The target is a CHC2 zinc finger protein from Desulfuromonadales: MTGERQEWDQEVSARHAVEKVATDLGLQKEGEHYFCPGCQPLGKGNPELAIKQGRFRCFACGAEGDVVGLVKLARHSDLQGAIAWLEKETGEKS

The starting antibody Fv, numbered sequentially along its heavy (H:) and light (L:) chains, is: VH: QVQLVESGPEMRKPGESLKISCKTSGYSLDDHVFAWVRQLPGKGLQWMGIIDEELDYIRYHPSVQGHVTMSTDSSLTTAYLQWSSLKASDTGIYYCARRSYDEDTGFYSWSWGQGTLVTVSS VL: DIQLTQSPDSLAVSLGERATINCKSSQSLFLKANNKNYLAWYQHKSGQPPKLLFFWASTRASGVSDRFSGSGSGTDFTLTIDNLQAEDVALYYCQHLLGPIKNFGQGTKLEIK

This is the structural model for those sequences.
Amino acid sequence: MTGERQEWDQEVSARHAVEKVATDLGLQKEGEHYFCPGCQPLGKGNPELAIKQGRFRCFACGAEGDVVGLVKLARHSDLQGAIAWLEKETGEKS
Amino acid sequence: QVQLVESGPEMRKPGESLKISCKTSGYSLDDHVFAWVRQLPGKGLQWMGIIDEELDYIRYHPSVQGHVTMSTDSSLTTAYLQWSSLKASDTGIYYCARRSYDEDTGFYSWSWGQGTLVTVSS
Amino acid sequence: DIQLTQSPDSLAVSLGERATINCKSSQSLFLKANNKNYLAWYQHKSGQPPKLLFFWASTRASGVSDRFSGSGSGTDFTLTIDNLQAEDVALYYCQHLLGPIKNFGQGTKLEIK
């Protein structure tokens, strides 16, 4: 009863968190994809970064990961800096 | 080991339709990225496109955009390449590839199918 | 699109000697974000699928002989085969990996002289 609902809720929440973080980072979306902050910093051409199920993947440069990885890529930070940014911007505390 | 088995050789006339397949056998991890590469007579390897339907991502090389369609089955284990109207210039060998992760190098490489010969002539 | 030009189009090299194949890119393949050159080398023998030799320009793929080496950066890259063996007869391609369309060079045919 509750196990399936919890897994569904976690999946939905993780997906929304990455998309929200992409917005908070200022990534531009065109259609279903984003301009990759690593290889498309000027937003030219077609957006090549996809986000789904709590993960991102850039099909142009191969960058991929979760929400922390996206912050690391966009802000050029280490793990600790990315987590600190996330806690400040999303209001989450750990 | 991941193995890709492409459908057998095809002979067609210009204007006919065709759908060829590339089936993954064995265990497939978490990567569902396929690509197609062709070799036309007297030419080298040509990138055709990349598809990941799990991430709603498809990109065609401009030379085949609007002429071919890439797709996958619902289980993401079989890739397809299809033409609604073949041209004689489509004659060639078509390789499918599936992305696979090499833990030793940390690099994504391709596992390749054996190639499908497509012959289009009147 | 990024264009790749290989040279020579073909070469014949004696057994035991060195073969050198060059690849020039119309744009830099160096991505500052991760300090990588997005260039791969492939060997393609008739009747077989392509075989990866190098990625990131100079990183050897698994199972590739140490007689092969890859080098270069930016726009100029080189594949070198030392102590050439009969089994090295093949077509060789560079491929860029930077961008959604991952074009190959036109290929280089290597033969035994």

Every structure and every effect on binding described here is a computational prediction, not a measurement.

The first mutant makes two swaps in CDR-H2, H:Asp56Gly and H:Tyr57Ser, and is predicted to bind far worse than its parent, the best design so far. In the parent, H:Asp56 forms a salt bridge with target Lys52 and a backbone hydrogen bond with target His33 (target residues carry no prefix). H:Tyr57 lies against His33, Glu48 and Phe59 and hydrogen-bonds to Glu48. The mutant cannot be placed on the target with any confidence. Removing a charge and a ring together probably strips away too much, though their shares cannot be separated.

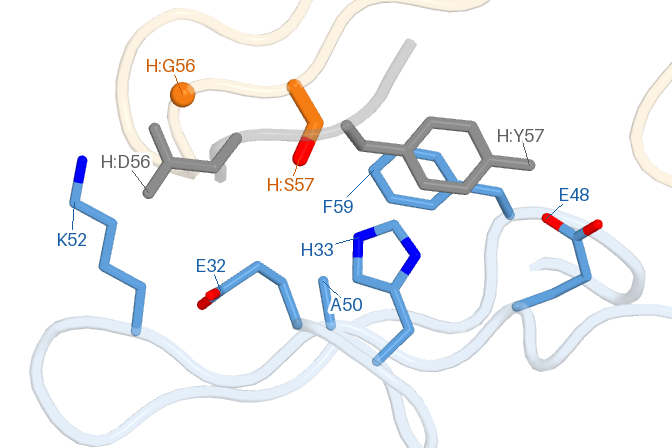
H:Asp56Gly and H:Tyr57Ser near target His33, Glu48, Lys52 and Phe59, with old side chains gray, new ones orange and target residues blue. Each close-up shows one of several predicted models, with close polar atoms joined by dashes; the text follows the consensus of the predictions, so the two can differ.

With L:Leu31Arg, in CDR-L1, predicted affinity falls. The leucine rests on Cys39 and Cys61, whereas arginine only grazes Gly38 and Cys39, and L:Tyr38 loses its hydrogen bond to the Cys61 backbone. A compact hydrophobic side chain seems to fit these cysteines better than a long, charged one.

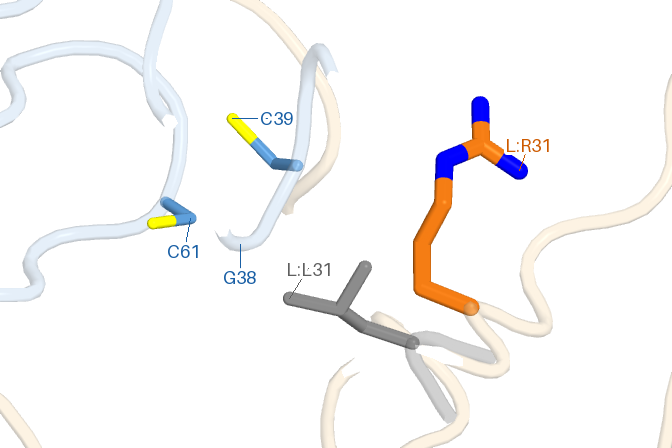
L:Leu31Arg beside target Gly38, Cys39 and Cys61.

H:Asp31Asn, in CDR-H1, leaves predicted binding about the same. The neutral amide gives up a salt bridge with Arg57 and only brushes that residue and Glu64. Contacts shift elsewhere too: H:Val33 meets Arg57, for example, while H:Tyr108 loses a hydrogen bond to Glu64. The bridge may be worth little, or the shifts may offset its loss. The parent keeps its aspartate.

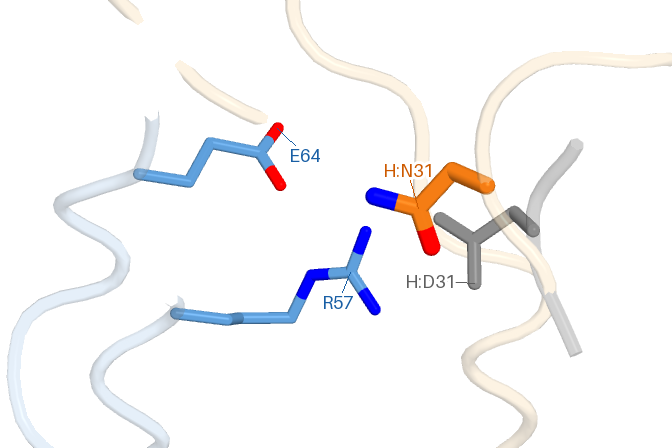
H:Asp31Asn with target Arg57 and Glu64.

Pairing H:Tyr108Lys in CDR-H3 with L:Ala33Tyr in CDR-L1 gives a predicted gain. The lysine replaces a hydrogen bond to Glu64 with a salt bridge, although it also sits near the positive Arg57. On the light chain, alanine touched only Gly38, while tyrosine spreads across Gly38, Cys39, Cys61 and Leu73. In addition, L:Pro100 meets Ala60, and the close approach of like charges between H:Arg99 and Arg57 disappears. Charge pairing, broader surface coverage or both could be responsible. Both swaps are carried into the new parent.

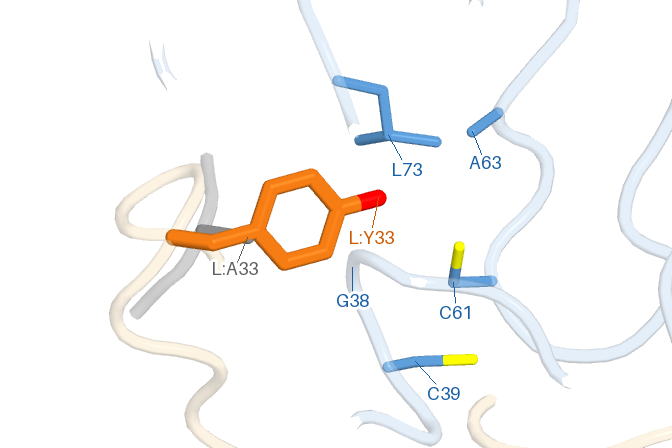
L:Ala33Tyr among target Gly38, Cys39, Cys61 and Leu73.

A large predicted loss follows from H:Asp31Tyr together with H:Arg59Thr. The new tyrosine trades the Arg57 salt bridge for a hydrogen bond to Glu64. In CDR-H2, H:Arg59 had paired with Glu48 and hydrogen-bonded to the Pro47 backbone, and the short threonine makes no lasting contact. Since asparagine was tolerated at H:31, losing the arginine is the likelier cause, but the bulk of the tyrosine may also count.

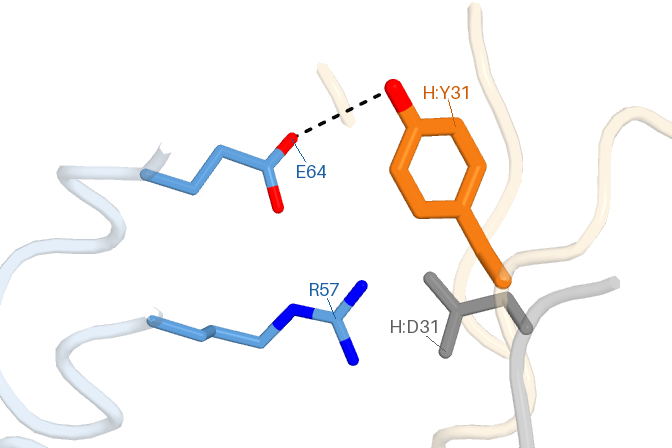
H:Asp31Tyr near target Arg57 and Glu64.

Shortening a CDR-H2 acid with H:Glu54Asp makes no real difference to predicted affinity. The glutamate is only lightly in touch with Lys52 in this parent, and the aspartate makes a backbone hydrogen bond to it. Such a bond needs no particular side chain, and the charge is conserved, which may be why either acid serves. The swap is not kept.

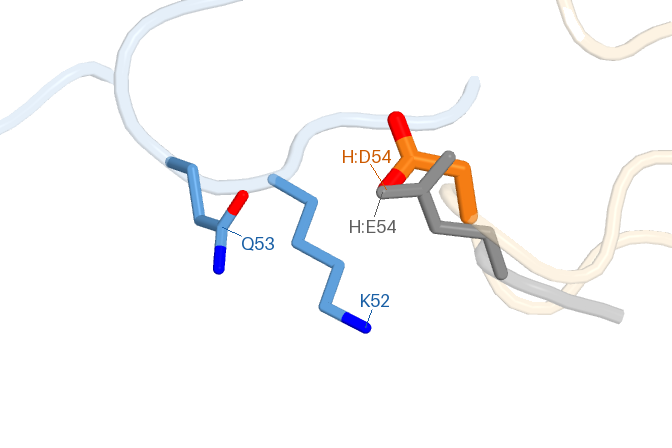
H:Glu54Asp beside target Lys52 and Gln53.

The mutant carrying H:Tyr57Ala and L:Tyr33Arg is predicted to bind much worse. Alanine still reaches Phe59 but abandons His33 and Glu48. The arginine retains Gly38 and Leu73 and adds hydrogen bonds to His76 and the Leu73 backbone, yet it leaves both cysteines. H:Leu55 also comes away from Phe59, and H:Asp31 loses its salt bridge. The new polar bonds apparently cannot make up for two missing rings.

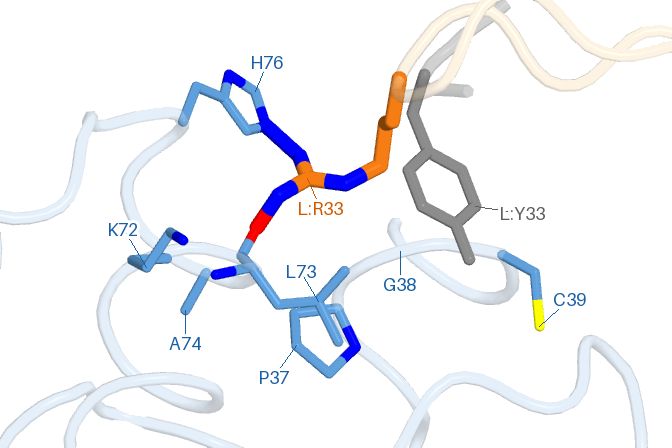
L:Tyr33Arg with target Gly38, Cys39, Leu73 and His76.

L:Tyr33Val on its own lowers predicted affinity. Like the original alanine, valine reaches only Gly38, so the contacts with Cys39, Cys61 and Leu73 go, as does that between L:Pro100 and Ala60. This single swap shows that the tyrosine matters in its own right. Being hydrophobic seems insufficient here if the side chain cannot span the patch.

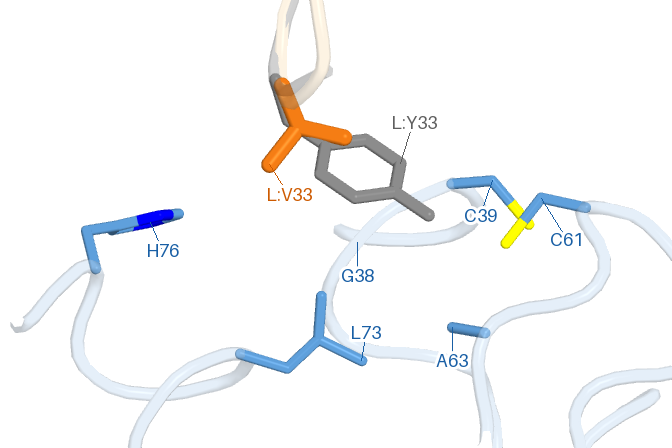
L:Tyr33Val near target Gly38, Cys39, Cys61 and Leu73.

Combining H:Leu29Ser with L:Tyr33Gly brings a predicted loss. Glycine has no side chain to lay across the patch and holds none of the tyrosine's contacts, while a new salt bridge from H:Arg99 to Glu64 does not rescue the mutant. Neither residue at H:29, in CDR-H1, steadily meets the target. The missing ring is a plausible explanation, though serine could also unsettle its own loop.

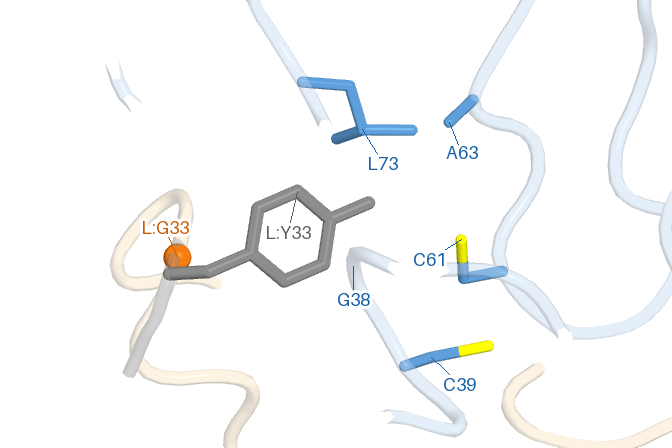
L:Tyr33Gly shown with target Gly38, Cys39, Cys61 and Leu73.

Predicted affinity holds level when L:Tyr33Phe is joined by L:Leu97Ile. Phenylalanine covers Gly38, Cys39, Cys61 and Leu73 just as tyrosine does, suggesting that the ring does the work and the hydroxyl is dispensable. At L:97, in CDR-L3, both isomers merely skim Ala60. Neither swap is adopted.

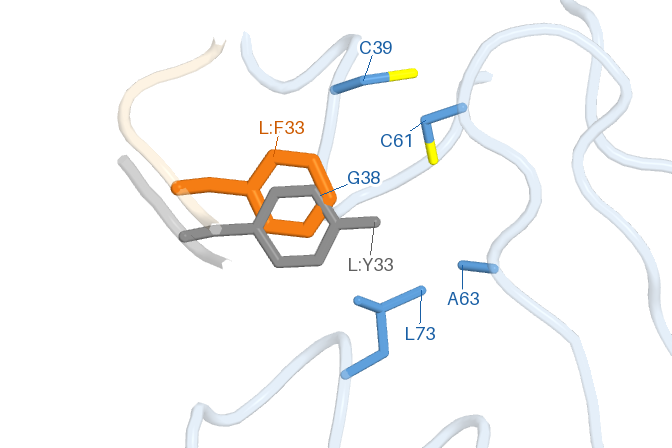
L:Tyr33Phe among target Gly38, Cys39, Cys61 and Leu73.

With H:Leu55Pro and H:Arg59Tyr, both in CDR-H2, predicted affinity falls sharply. The leucine sits on the target's strands at Ala50, Lys52 and Arg57 and reaches the adjoining Phe59. Proline, which also constrains the backbone, makes only glancing contact with His33, Ala50 and Arg57. The tyrosine leans on Asn46 and Glu48 and hydrogen-bonds to the latter, but cannot form a salt bridge. Poorer packing and lost charge pairing may both contribute.

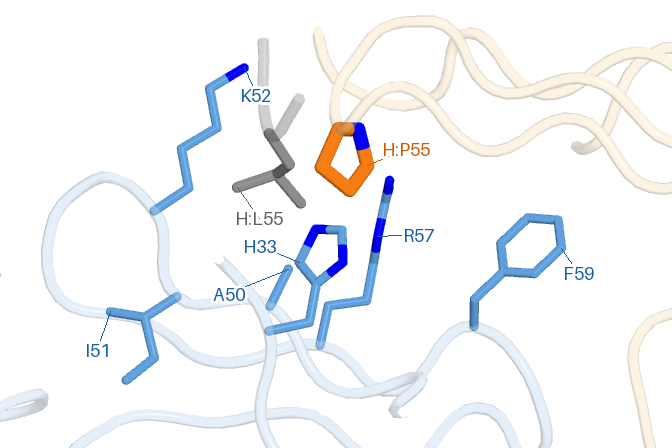
H:Leu55Pro near target His33, Ala50, Lys52, Arg57 and Phe59.

The single mutant H:Tyr57Val is predicted to bind worse. Valine stays against Phe59 but loses His33 and Glu48, hydrogen bond included. Its neighbours adjust, with H:Arg59 moving onto Phe59 and H:Leu55 moving off it. The pattern resembles that of alanine, and implies that a small side chain cannot bridge these target loops as a ring does.

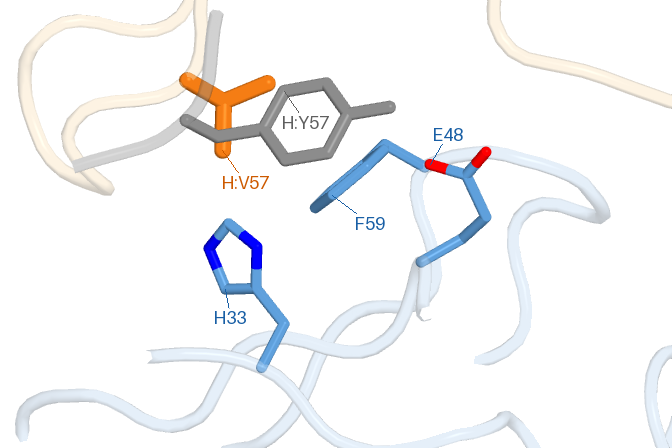
H:Tyr57Val with target His33, Glu48 and Phe59.

H:Leu55Ile plus H:Arg59Leu produces a large predicted loss. Isoleucine, branched closer to the backbone, keeps Lys52 and Phe59 but loses Ala50 and Arg57. Leucine at H:59 has no charge to offer Glu48 and finds no stable partner. The H:Asp31 salt bridge and the L:Tyr38 hydrogen bond to Cys61 also vanish. All three mutants lacking H:Arg59 fare very poorly, which points to that residue, although each includes a second swap.

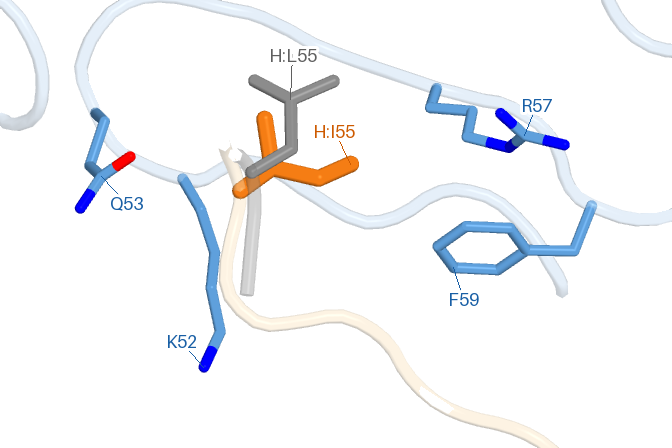
H:Leu55Ile near target Lys52, Arg57 and Phe59, with the old binder laid onto the new pose.

With H:Leu55Trp, predicted affinity rises. The indole keeps the leucine's contacts with Ala50, Lys52, Arg57 and Phe59 and extends to Ile51, Arg55 and Phe56. A broad, flat ring probably suits this strand surface, where even lysine and arginine offer nonpolar stems to rest on. H:Lys108 and L:Lys102 gain hydrogen bonds to the backbones of Gly62 and Ala60, respectively. There are apparent costs: L:Tyr33 slips off Cys61, L:Tyr38 loses its hydrogen bond there, and H:Arg99 again approaches Arg57. This mutant becomes the parent.

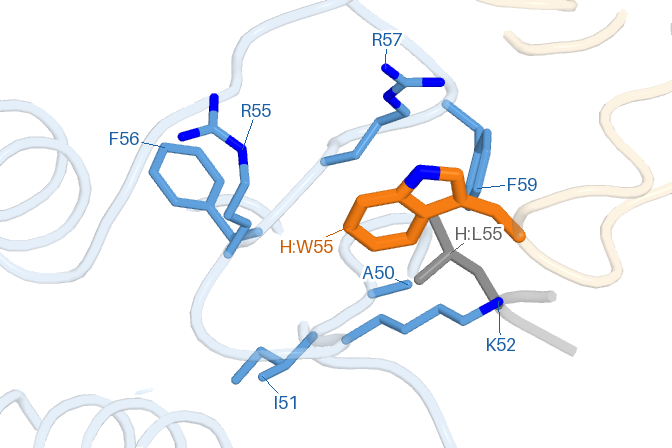
H:Leu55Trp against target Ala50, Ile51, Lys52, Arg55, Phe56, Arg57 and Phe59.

H:Phe34Met, in CDR-H1, is predicted to bind about as well as the parent. Neither side chain has a persistent contact with the target, so exchanging one hydrophobic residue for another presumably leaves the interface alone. Phenylalanine stays.

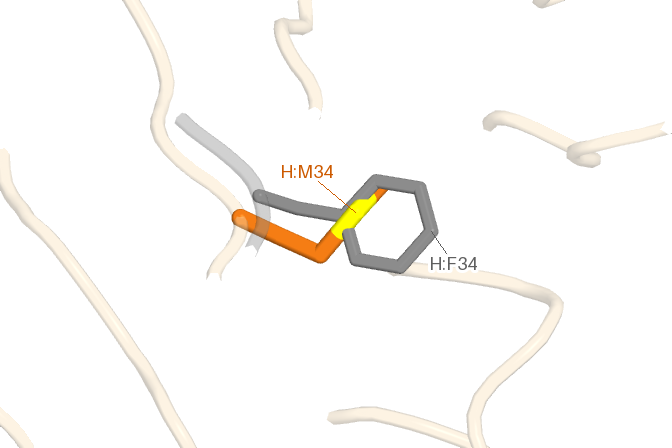
H:Phe34Met, with no target residue close enough to be drawn.

For L:Tyr33Met with L:Leu98Thr, the result is a predicted loss. Methionine keeps the tyrosine's contacts with Gly38 and Leu73 and even adds Cys61. In CDR-L3, threonine retains a faint touch on Ala60 but drops the leucine's slight contacts with Cys39 and Cys61, and L:Pro100 leaves Ala60. These contacts do not clearly explain the outcome. A flexible chain may be a poor substitute for a rigid ring, or the threonine may be responsible.

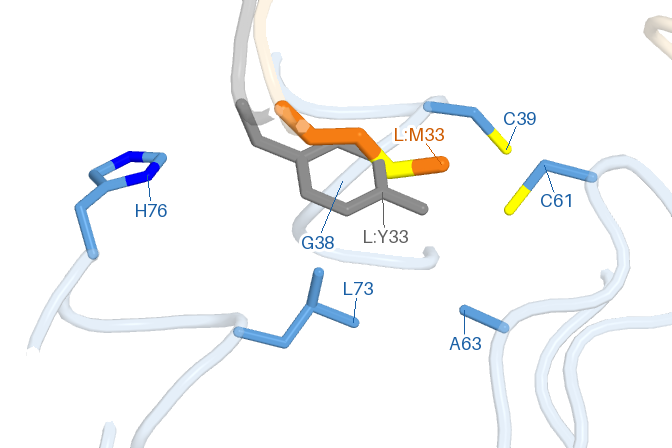
L:Tyr33Met beside target Gly38, Cys39, Cys61 and Leu73.

Together, H:Tyr57Phe and H:Tyr101Arg leave predicted affinity essentially unchanged. Phenylalanine holds His33 and Phe59 while giving up Glu48, and H:101, in CDR-H3, has no steady partner before or after. L:Tyr33 and L:Tyr38 recover their lost interactions with Cys61, as L:Lys102 loses its bond to Ala60. Set beside the valine mutant, this suggests that the ring at H:57 matters more than its hydroxyl. The parent is retained.

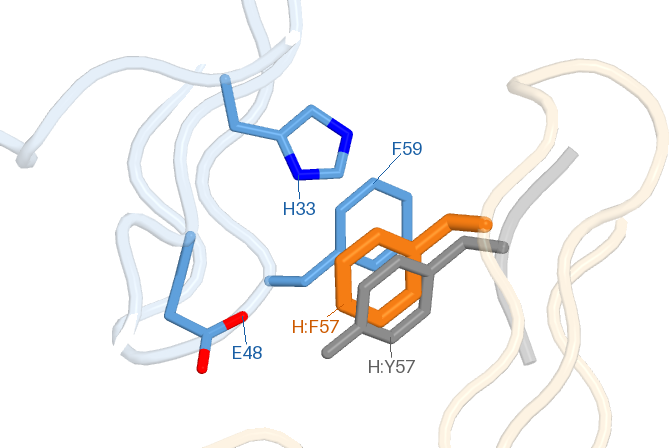
H:Tyr57Phe near target His33, Glu48 and Phe59.

L:Leu31Gly is predicted to weaken binding. The parent's leucine lies against Cys39, and glycine makes no lasting contact in its place. Both arginine and glycine reduce contact with this cysteine, so snug nonpolar packing is probably what the leucine supplies.

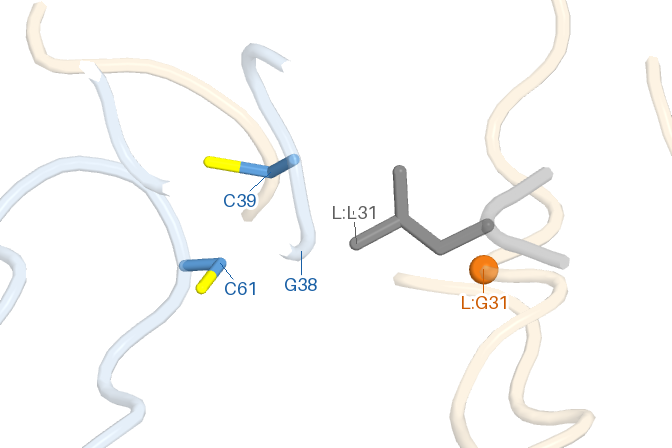
L:Leu31Gly with target Gly38, Cys39 and Cys61.

The best design overall carries H:Leu55Trp, H:Tyr108Lys and L:Ala33Tyr. It is predicted to bind far better than the starting antibody, though confidence in its modelled interface is only moderate.

Its sequence is: VH: QVQLVESGPEMRKPGESLKISCKTSGYSLDDHVFAWVRQLPGKGLQWMGIIDEEWDYIRYHPSVQGHVTMSTDSSLTTAYLQWSSLKASDTGIYYCARRSYDEDTGFKSWSWGQGTLVTVSS VL: DIQLTQSPDSLAVSLGERATINCKSSQSLFLKYNNKNYLAWYQHKSGQPPKLLFFWASTRASGVSDRFSGSGSGTDFTLTIDNLQAEDVALYYCQHLLGPIKNFGQGTKLEIK

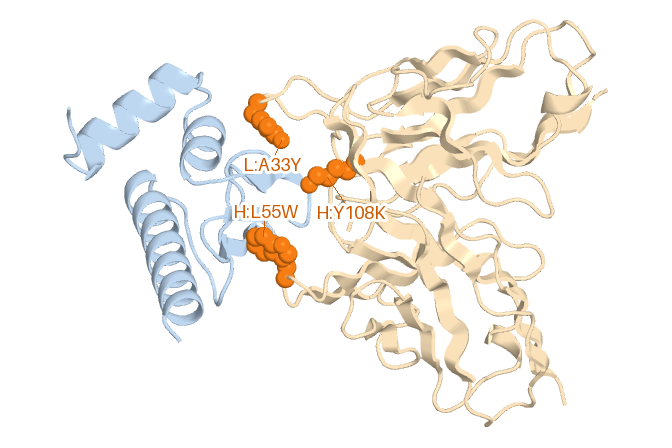
The whole final complex, with the target pale blue, the binder pale orange and the side chains that differ from the start as orange spheres.

Against this target, the predictions favor aromatic rings at three positions. H:55 does best with tryptophan spread over the strands around Ala50, Lys52 and Arg57. H:57 takes tyrosine or phenylalanine against His33 and Phe59, and L:33 takes either of those rings across Gly38 and Leu73. Nearby, L:31 favors leucine against Cys39.

The preferred designs also meet the target's acids with positive side chains, H:Arg59 at Glu48 and H:Lys108 at Glu64, although no single swap isolates either. The salt bridge from H:Asp52 to Arg57 and the backbone hydrogen bond between L:Gly99 and Ala60 appear in both the starting and final designs, but their worth is untested. Conservative swaps at H:31, H:34, H:54 and L:97 make little predicted difference.

The predictions argue against small side chains at H:57 or L:33, and against arginine or glycine at L:31. On the less direct evidence of paired swaps, they also disfavor proline or isoleucine at H:55, arginine or methionine at L:33, and giving up H:Arg59.